# Varying an antibody against a JAB domain-containing protein

The target is a JAB domain-containing protein from unclassified Caudoviricetes: MRLVEVAPDLPQHTLDLLELMAICDAPFESCGVVLKDGSVCRYENVCDEPEHGFDATLEHDLEAVDIIWHSHPNGLQWPSRQDMPTIEEVTGYGHEIRWGIITPGGHINVYVMK

The starting antibody Fv, numbered sequentially along each chain (HC marks heavy-chain residues and LC light-chain residues; unmarked ones are the target's): VH: QVQLVQSGAEVKKPGSSVKVSCKASGGTLKYTLVSWVRQAPGQGLEWMGWIYVTKGKTNYAQKFQGRVIITADESSNTAYMELNSLKSEDTAVYYCAKHHDDLKRISTGGRVHYLDIWGQGTMVTVSS VL: DIVLTQTPLSLPVSLGDQASISCRSSQSLLYGGGNNRLHWYLQKPGQSPKLLIYKASDRYSGVPDRFSGSGSGTDFTLKISRVEAEDLGVYFCSQYQFGRPYTFGAGTKLELK

Folding the sequences together gives this model.
Amino acid sequence: MRLVEVAPDLPQHTLDLLELMAICDAPFESCGVVLKDGSVCRYENVCDEPEHGFDATLEHDLEAVDIIWHSHPNGLQWPSRQDMPTIEEVTGYGHEIRWGIITPGGHINVYVMK
Amino acid sequence: QVQLVQSGAEVKKPGSSVKVSCKASGGTLKYTLVSWVRQAPGQGLEWMGWIYVTKGKTNYAQKFQGRVIITADESSNTAYMELNSLKSEDTAVYYCAKHHDDLKRISTGGRVHYLDIWGQGTMVTVSS
Amino acid sequence: DIVLTQTPLSLPVSLGDQASISCRSSQSLLYGGGNNRLHWYLQKPGQSPKLLIYKASDRYSGVPDRFSGSGSGTDFTLKISRVEAEDLGVYFCSQYQFGRPYTFGAGTKLELK
Repeated sequence: MRLVEVAPDLPQHTLDLLELMAICDAPFESCGVVLKDGSVCRYENVCDEPEHGFDATLEHDLEAVDIIWHSHPNGLQWPSRQDMPTIEEVTGYGHEIRWGIITPGGHINVYVMK
Repeated sequence: QVQLVQSGAEVKKPGSSVKVSCKASGGTLKYTLVSWVRQAPGQGLEWMGWIYVTKGKTNYAQKFQGRVIITADESSNTAYMELNSLKSEDTAVYYCAKHHDDLKRISTGGRVHYLDIWGQGTMVTVSS
Repeated sequence: DIVLTQTPLSLPVSLGDQASISCRSSQSLLYGGGNNRLHWYLQKPGQSPKLLIYKASDRYSGVPDRFSGSGSGTDFTLKISRVEAEDLGVYFCSQYQFGRPYTFGAGTKLELK
């Protein structure tokens, strides 16, 4: 199985909000979810090294989640090697979650595991 | 806190099957893994497989592939392990155990799993 | 499969002794976030296993502070500063990585001399 980029299929105001959240938290990684109802939720990143990773409380039922997203202040548009274990595990349990990466000055890139 | 209560001891003949139940109380098995681990008399712990209760996904140890069937009923908060084609060397105590996964955490590097809650065990004796 | 090798397999003690149990992994258990994914269980006679230490060094709720875990990568140690009668039983180390088998060490029996 591998990641495949897909269209975000999100309203422009949602895309703009996600970008703003990532900019406001830079140089720290921002993280959160987009719910199936279209709501955007930012989580507090409590990672010990927040410029290089994220650690957050998942405040929502996974079945209510459309996208789990985080930002890469360093500009990497693809999930890093260190992001892959979480993606593989959640996918391996049978959840259909889309994965978002937000970079500075860009929109969200969205991926699915095929 | 979650507690796991297993069905009672069983005596079986070789070639038959056993199905052990593991009912949770004090919390839900939703979004958790339940593992089955056995221990032959005087021996160590042997992992048999797990189930992700919410989606019914399973993973079996190679040794038991084809003989073990792990299932769950989310509505009754119960997991089950069925072991077929029993042999005398299957005589053991069978435990269910819940993975502590930080389901409420998402993080770089993935999640840490360990078995934080164990059932009381079910003795299965296979007499030849 | 990741193999966990415990030594000793039997550890006779007197009450009040310090005890030390080793677990060696065939592969590094140091994963992202600086966390060692090695865990310790105690199985008292006639009981199911109970979690003592997770992530190599974190004590589980209700575990006395005479238990301490240490180590990193492939070499891990569980120490009991003053053995009490309730500490007797078999100690197992374990590890898990998603997509690979859950594995246990063979166990170390802590018993009276």

All structures and binding outcomes here are computational estimates, and none has been measured.

## Around target Phe54 and Tyr93

HC Lys57 rests against Tyr93, while HC Thr108 in CDR-H3 touches Gly53 and Gln82 and hydrogen-bonds to the Phe54 backbone. What follows from changing HC Lys57 to Gln and HC Thr108 to Ser?

Prediction: The variant is level with the starting design in silico and is not kept. Glutamine still meets Tyr93 and serine retains the Phe54 bonds, so neither the lysine's charge nor the threonine's methyl seems essential.

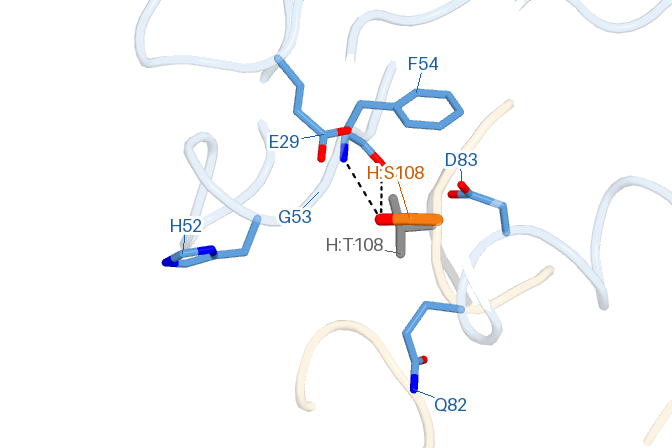
HC Thr108 to Ser near Gly53, Phe54 and Gln82, with the old side chain gray, the new one orange and target residues blue. Each close-up shows one of several predicted models, with close polar atoms joined by dashes; the discussion ignores those that don't recur across predictions.

HC Tyr31 in CDR-H1 hydrogen-bonds to Asp61 and lies against it and His95. How does HC Tyr31 to Asn fare alongside HC Thr108 to Asn?

Prediction: Binding is expected to stay about the same, and the starting design remains. HC Asn31 hardly reaches the target, but HC Asn108 keeps the Phe54 bonds and touches Asp83. Either both positions are tolerant or their effects cancel.

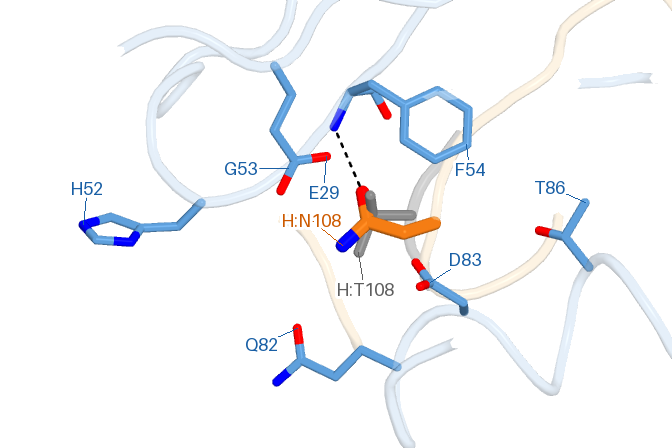
HC Thr108 to Asn beside Phe54, Gln82 and Asp83.

HC Tyr52 in CDR-H2 contacts Tyr93 and His95, hydrogen-bonding to the latter, and LC Phe98 in CDR-L3 covers Glu89, Gly92 and Tyr93. What about HC Tyr52 to Trp with LC Phe98 to Asp?

Prediction: The pair is predicted to impair binding severely and is dropped. No reliable pose emerges, so contacts cannot explain the loss. Tryptophan may be too bulky, or aspartate may repel Glu89.

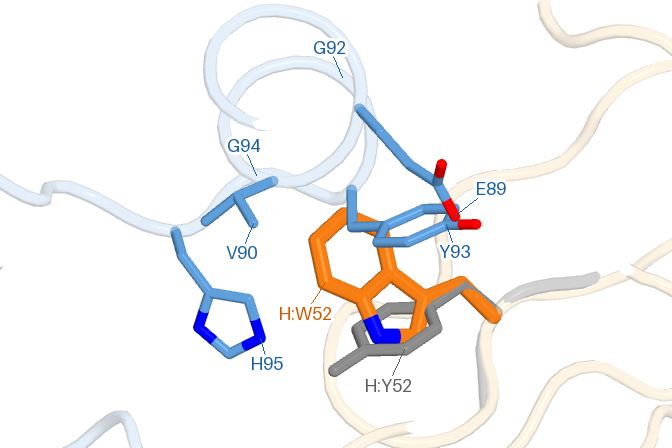
HC Tyr52 to Trp, overlaid on the earlier design's pose near Tyr93 and His95.

## The target's Asp55 strand and Glu89 helix

HC Ile106 nestles among Tyr43, Phe54, Ala56, Leu58 and Ile68, with a backbone bond to Ala56. HC His113 hydrogen-bonds to Glu89 and Tyr93. What happens with HC Ile106 to Gly and HC His113 to Ile?

Prediction: This variant underperforms in silico and is set aside. Glycine keeps only the backbone bond, leaving the hydrophobic patch uncovered, and HC Ile113 cannot make histidine's side-chain bonds. Either loss could be responsible.

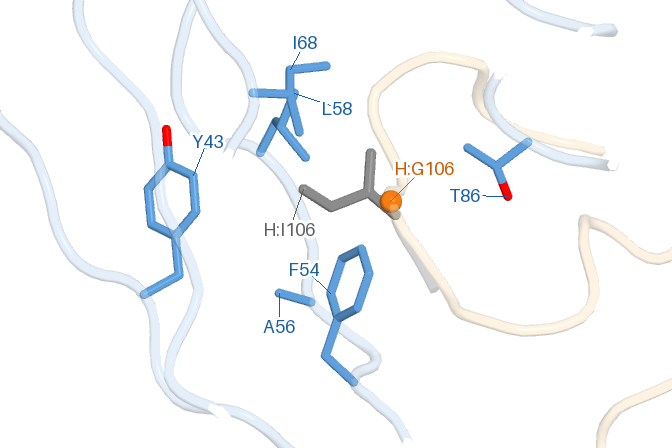
HC Ile106 to Gly among Tyr43, Phe54, Ala56, Leu58 and Ile68.

HC Leu33 leans on Tyr93. HC Arg105 forms a salt bridge with Asp55, touches Ala56 and hydrogen-bonds to Thr57. What is the effect of HC Leu33 to Arg and HC Arg105 to Trp?

Prediction: These changes are expected to hurt and are not kept. HC Arg33 adds a hydrogen bond to Tyr93, but tryptophan merely rests on Asp55. Losing the salt bridge and the Thr57 bond plausibly outweighs that gain.

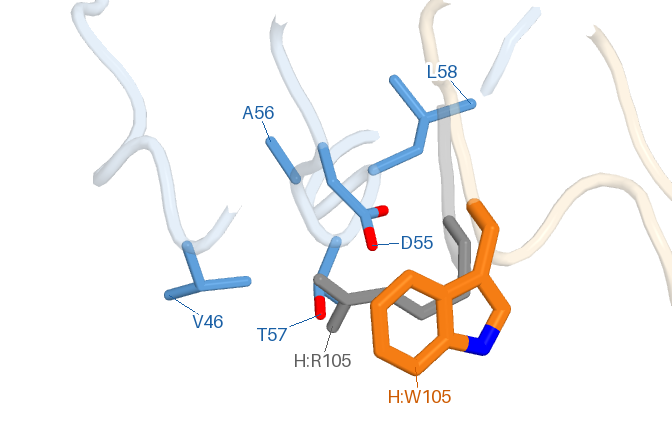
HC Arg105 to Trp along Asp55, Ala56 and Thr57.

HC Lys55 pairs with Glu63 and lies across Tyr93, Gly94 and His95, while HC Arg111 contacts Glu89. How do HC Lys55 to Asp and HC Arg111 to Phe compare with the starting design?

Prediction: The variant outperforms it in silico and becomes the best design so far. HC Asp55 loses the salt bridge and most contact, although HC Tyr31 gains bonds to Leu62 and Glu63. Phenylalanine spreads over Thr86, Glu89 and Val90, suggesting that this helix face suits a flat ring.

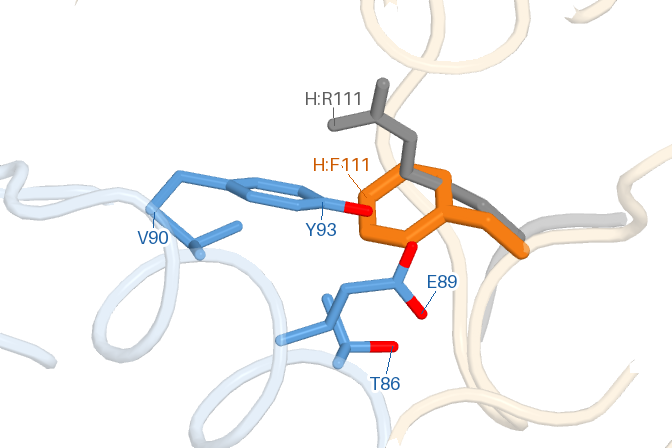
HC Arg111 to Phe against Thr86, Glu89 and Val90.

HC Arg105 still engages Asp55 through Thr57, and LC Phe98 still covers Glu89, Gly92 and Tyr93. What comes of HC Arg105 to Lys with LC Phe98 to His?

Prediction: They are predicted to impair binding, so the best design so far stands. Lysine only grazes the strand despite its positive charge, which suggests that arginine's reach and branched bonding group matter. Histidine loses the Gly92 contact and may share the blame.

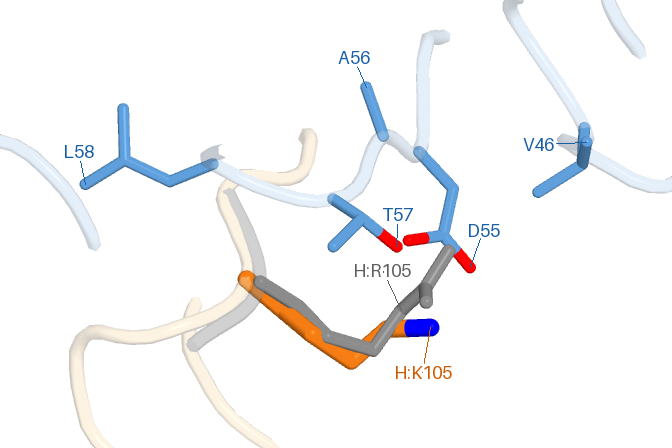
HC Arg105 to Lys near Asp55, Ala56, Thr57 and Leu58.

## The patch around target Glu63 and His95

HC Asp55 only brushes Tyr93 and Gly94, and HC Lys57 rests on Tyr93. What results from HC Asp55 to Lys together with HC Lys57 to Gln?

Prediction: The pair is expected to help, making this the best design so far. Lysine regains the Glu63 salt bridge and its contacts from Tyr93 to His95, while HC Tyr31 gives up its recent bonds. Glutamine stays on Tyr93 and belonged to an earlier neutral pair, so lysine is the likelier contributor. The previous gain now looks attributable to HC Phe111.

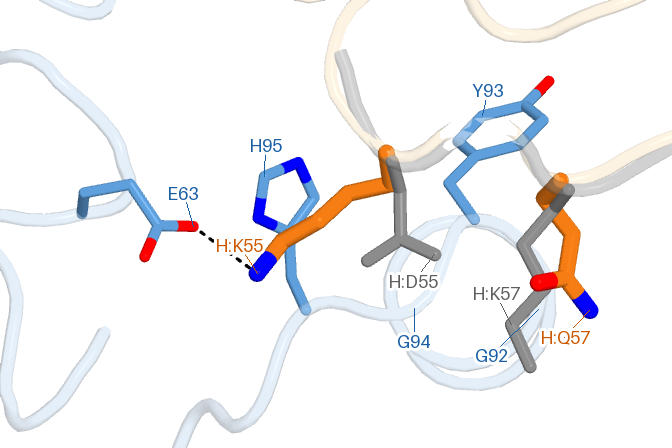
HC Asp55 to Lys and HC Lys57 to Gln near Glu63, Tyr93, Gly94 and His95.

HC Tyr52 spans Tyr93 and His95, and HC Gly109 makes a backbone bond with Gln82. Where do HC Tyr52 to Ile and HC Gly109 to Ser lead?

Prediction: The variant underperforms by a wide margin in silico and is discarded. Isoleucine touches Gly92 and Tyr93 but misses His95, and serine loses the Gln82 bond. HC Lys30's salt bridge to Asp61 and HC Trp50's contact with Tyr93 also vanish, suggesting that the antibody has shifted.

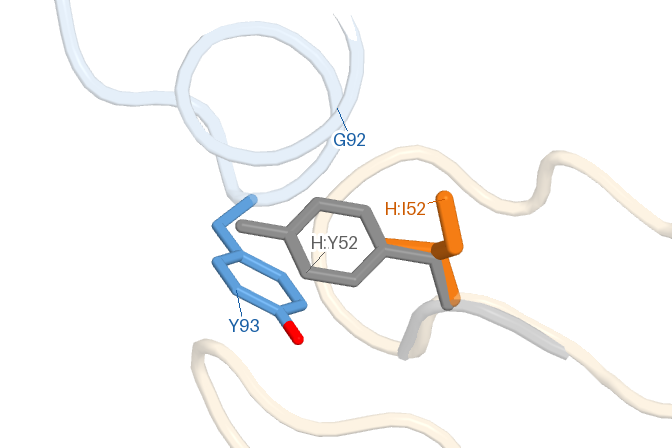
HC Tyr52 to Ile near Gly92 and Tyr93, with the old binder overlaid on the new pose.

HC Tyr31 lies against Asp61 and His95, and HC Phe111 against Thr86, Glu89 and Val90. Consider HC Tyr31 to Arg and HC Phe111 to Val: how does binding respond?

Prediction: The combination is expected to hurt and is not adopted. Arginine gains a salt bridge with Asp61, but valine scarcely reaches Glu89. Since HC position 31 tolerated asparagine, the lost ring at HC position 111 is the stronger suspect.

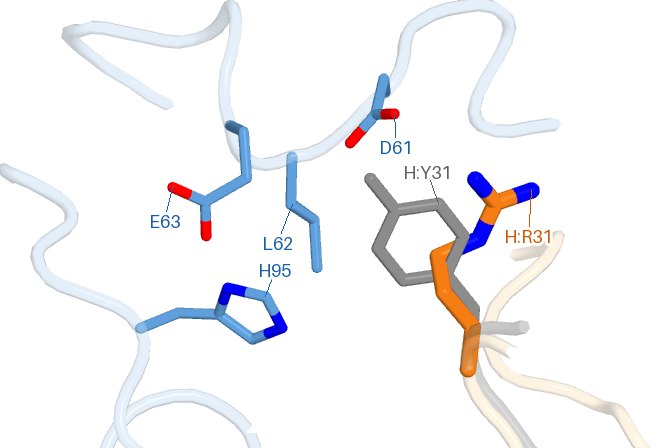
HC Tyr31 to Arg near Asp61, Glu63 and His95.

## CDR-H3 and CDR-H2, from target Leu58 to His95

HC Lys104 bonds to Leu58 backbone to backbone, and HC Phe111 sits on the Glu89 helix. What do HC Lys104 to Tyr and HC Phe111 to Tyr do?

Prediction: The variant matches the best design so far in silico without replacing it. HC Tyr104 keeps the backbone bond and adds a hydrogen bond to Asp61, while HC Tyr111 covers the same residues as phenylalanine. Either ring appears to suit the helix.

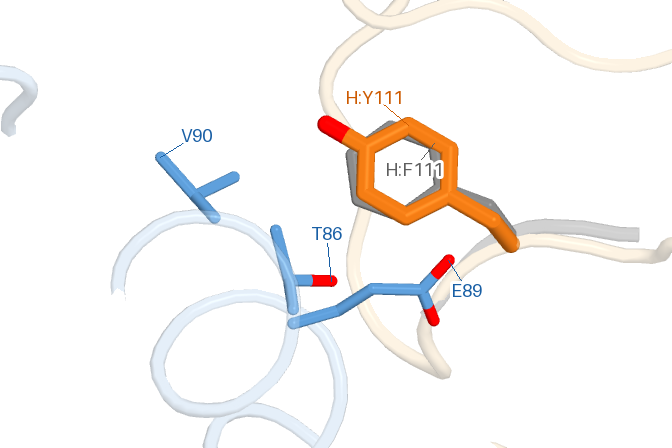
HC Phe111 to Tyr against Thr86, Glu89 and Val90.

HC Ile106 now contacts Tyr43, Phe54, Ile68 and Thr86 and bonds to Ala56. HC Thr108 touches Gly53, Phe54 and Gln82. How do HC Ile106 to Pro and HC Thr108 to Val fare?

Prediction: Little difference in binding is predicted, and neither is carried forward. Both keep their backbone bonds, though valine lacks threonine's extra bond to Phe54 and HC Lys55 loses its salt bridge. Unlike glycine, proline still offers a hydrophobic surface to Phe54 and Leu58, which may be enough.

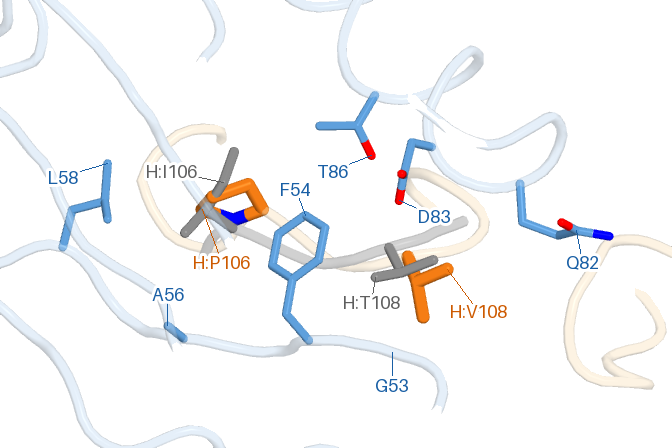
HC Ile106 to Pro and HC Thr108 to Val near Phe54, Ala56, Leu58 and Gln82.

HC Tyr52 contacts Tyr93 and His95, while HC Ser107 touches Asp55 and bonds to Thr86 through its backbone. What about HC Tyr52 to Arg plus HC Ser107 to Thr?

Prediction: Binding is predicted to be impaired, and the variant is dropped. Threonine preserves serine's contacts, whereas arginine keeps only Tyr93. HC Lys30 and HC Tyr31 also lose hold of Asp61, hinting that HC Tyr52 helps seat neighboring CDR-H1.

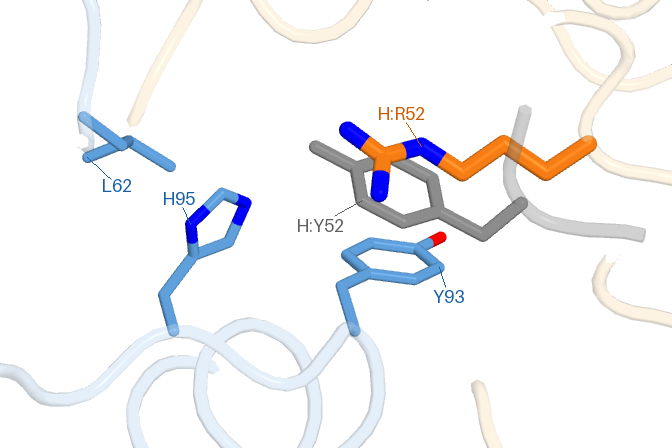
HC Tyr52 to Arg near Leu62, Tyr93 and His95.

HC Ser107 and HC Gly110 each make a backbone bond to Thr86. What follows from HC Ser107 to Ala and HC Gly110 to Val?

Prediction: This pair underperforms in silico and is left behind. Alanine retains serine's contacts, but valine trades the Thr86 bond for contact with Pro85. A branched side chain may keep the loop from approaching the helix as glycine does.

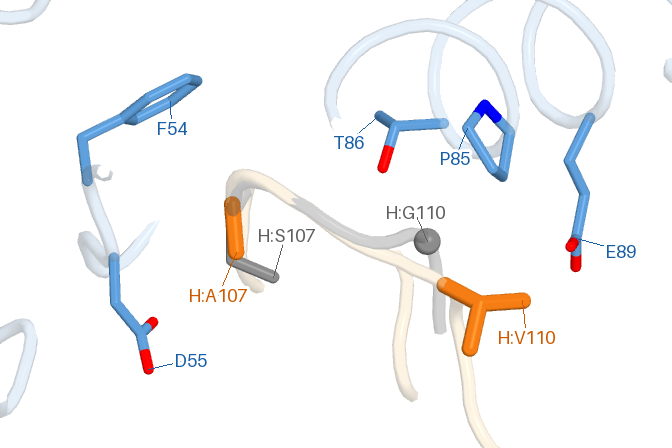
HC Ser107 to Ala and HC Gly110 to Val near Asp55, Pro85 and Thr86.

HC Ser107 lies between Asp55 and Thr86, and HC Phe111 covers Thr86, Glu89 and Val90. What is the result of HC Ser107 to Gln with HC Phe111 to Tyr?

Prediction: The changes are predicted to improve binding, and both enter the best design so far. Glutamine keeps serine's contacts. Tyrosine loses Val90 but bonds to Glu89 through its backbone, and HC Ile106 exchanges Thr86 for Gly32 and Leu58. The loop may settle more snugly, but the contacts do not show which change is responsible.

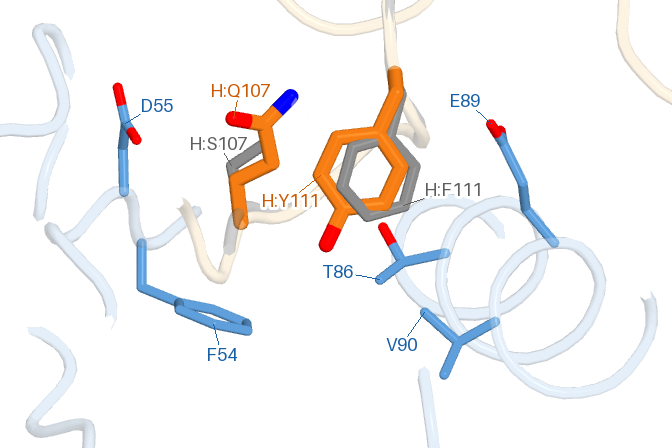
HC Ser107 to Gln and HC Phe111 to Tyr near Asp55, Thr86, Glu89 and Val90.

HC Gly109 bonds to the Gln82 backbone, and HC Tyr111 engages Thr86 and Glu89. How does the design respond to HC Gly109 to Thr and HC Tyr111 to Leu?

Prediction: They are expected to hurt greatly and are not kept. Leucine retains only a contact with Glu89, again suggesting the value of a ring. Threonine keeps the Gln82 bond but might strain a loop shape that glycine adopts easily.

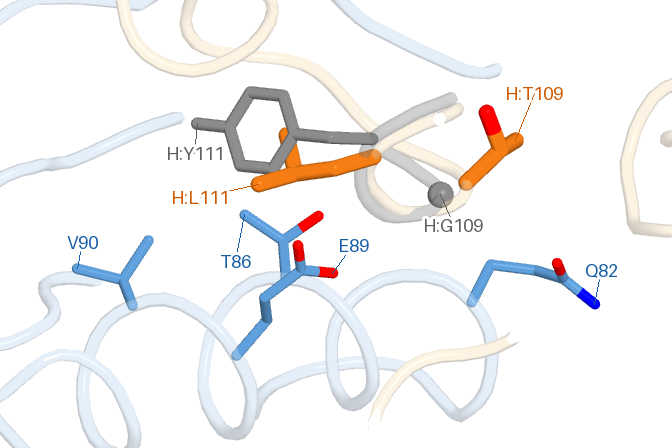
HC Gly109 to Thr and HC Tyr111 to Leu near Gln82, Thr86 and Glu89.

HC Tyr52 bridges Tyr93 and His95, and HC Lys104 bonds to the Leu58 backbone. What happens with HC Tyr52 to Leu and HC Lys104 to Val?

Prediction: The variant underperforms drastically in silico and is discarded. With no trustworthy pose, there are no contacts to interpret. Every variant replacing HC Tyr52 loses ground, which implicates that position, although each carries a second change.

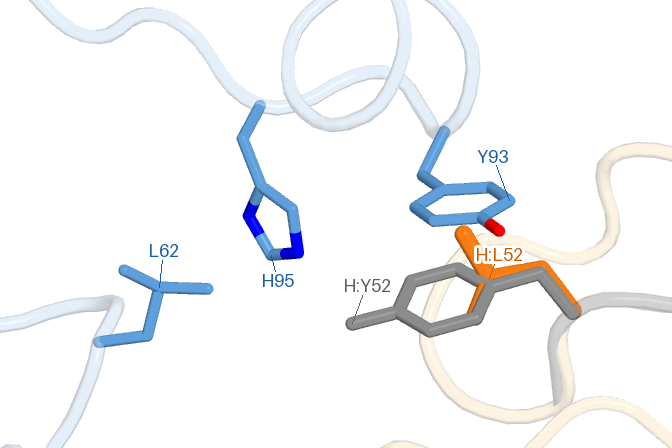
HC Tyr52 to Leu, overlaid on the earlier design's pose near Leu62, Tyr93 and His95.

## The whole interface

The best design overall carries HC Lys57 to Gln, HC Ser107 to Gln and HC Arg111 to Tyr. It has a confidently modelled interface and far outperforms the starting design in silico.

Its sequence is: VH: QVQLVQSGAEVKKPGSSVKVSCKASGGTLKYTLVSWVRQAPGQGLEWMGWIYVTKGQTNYAQKFQGRVIITADESSNTAYMELNSLKSEDTAVYYCAKHHDDLKRIQTGGYVHYLDIWGQGTMVTVSS VL: DIVLTQTPLSLPVSLGDQASISCRSSQSLLYGGGNNRLHWYLQKPGQSPKLLIYKASDRYSGVPDRFSGSGSGTDFTLKISRVEAEDLGVYFCSQYQFGRPYTFGAGTKLELK

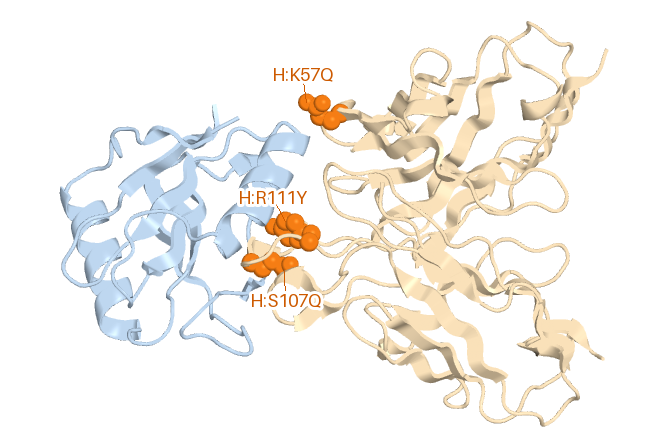
The final complex, with the target pale blue, the binder pale orange and side chains that differ from the start as orange spheres.

The predictions favor a CDR-H3 that bonds through its backbone to Phe54, Ala56, Leu58, Gln82 and Thr86. They favor arginine at HC position 105 for Asp55 and Thr57, a hydrophobic side chain at HC position 106, glycines at HC positions 109 and 110, and an aromatic ring at HC position 111, best as tyrosine paired with HC Gln107. Around Tyr93 and His95, they favor keeping HC Tyr52, HC His113 and LC Phe98, with HC Lys55 facing Glu63. HC position 108 appears tolerant.

Because changes come in pairs, individual roles remain inferences. With that caution, the predictions argue against replacing HC Tyr52 or HC Arg105, leaving the Phe54 patch bare, adding side chains to the two loop glycines, or putting an aliphatic residue at HC position 111.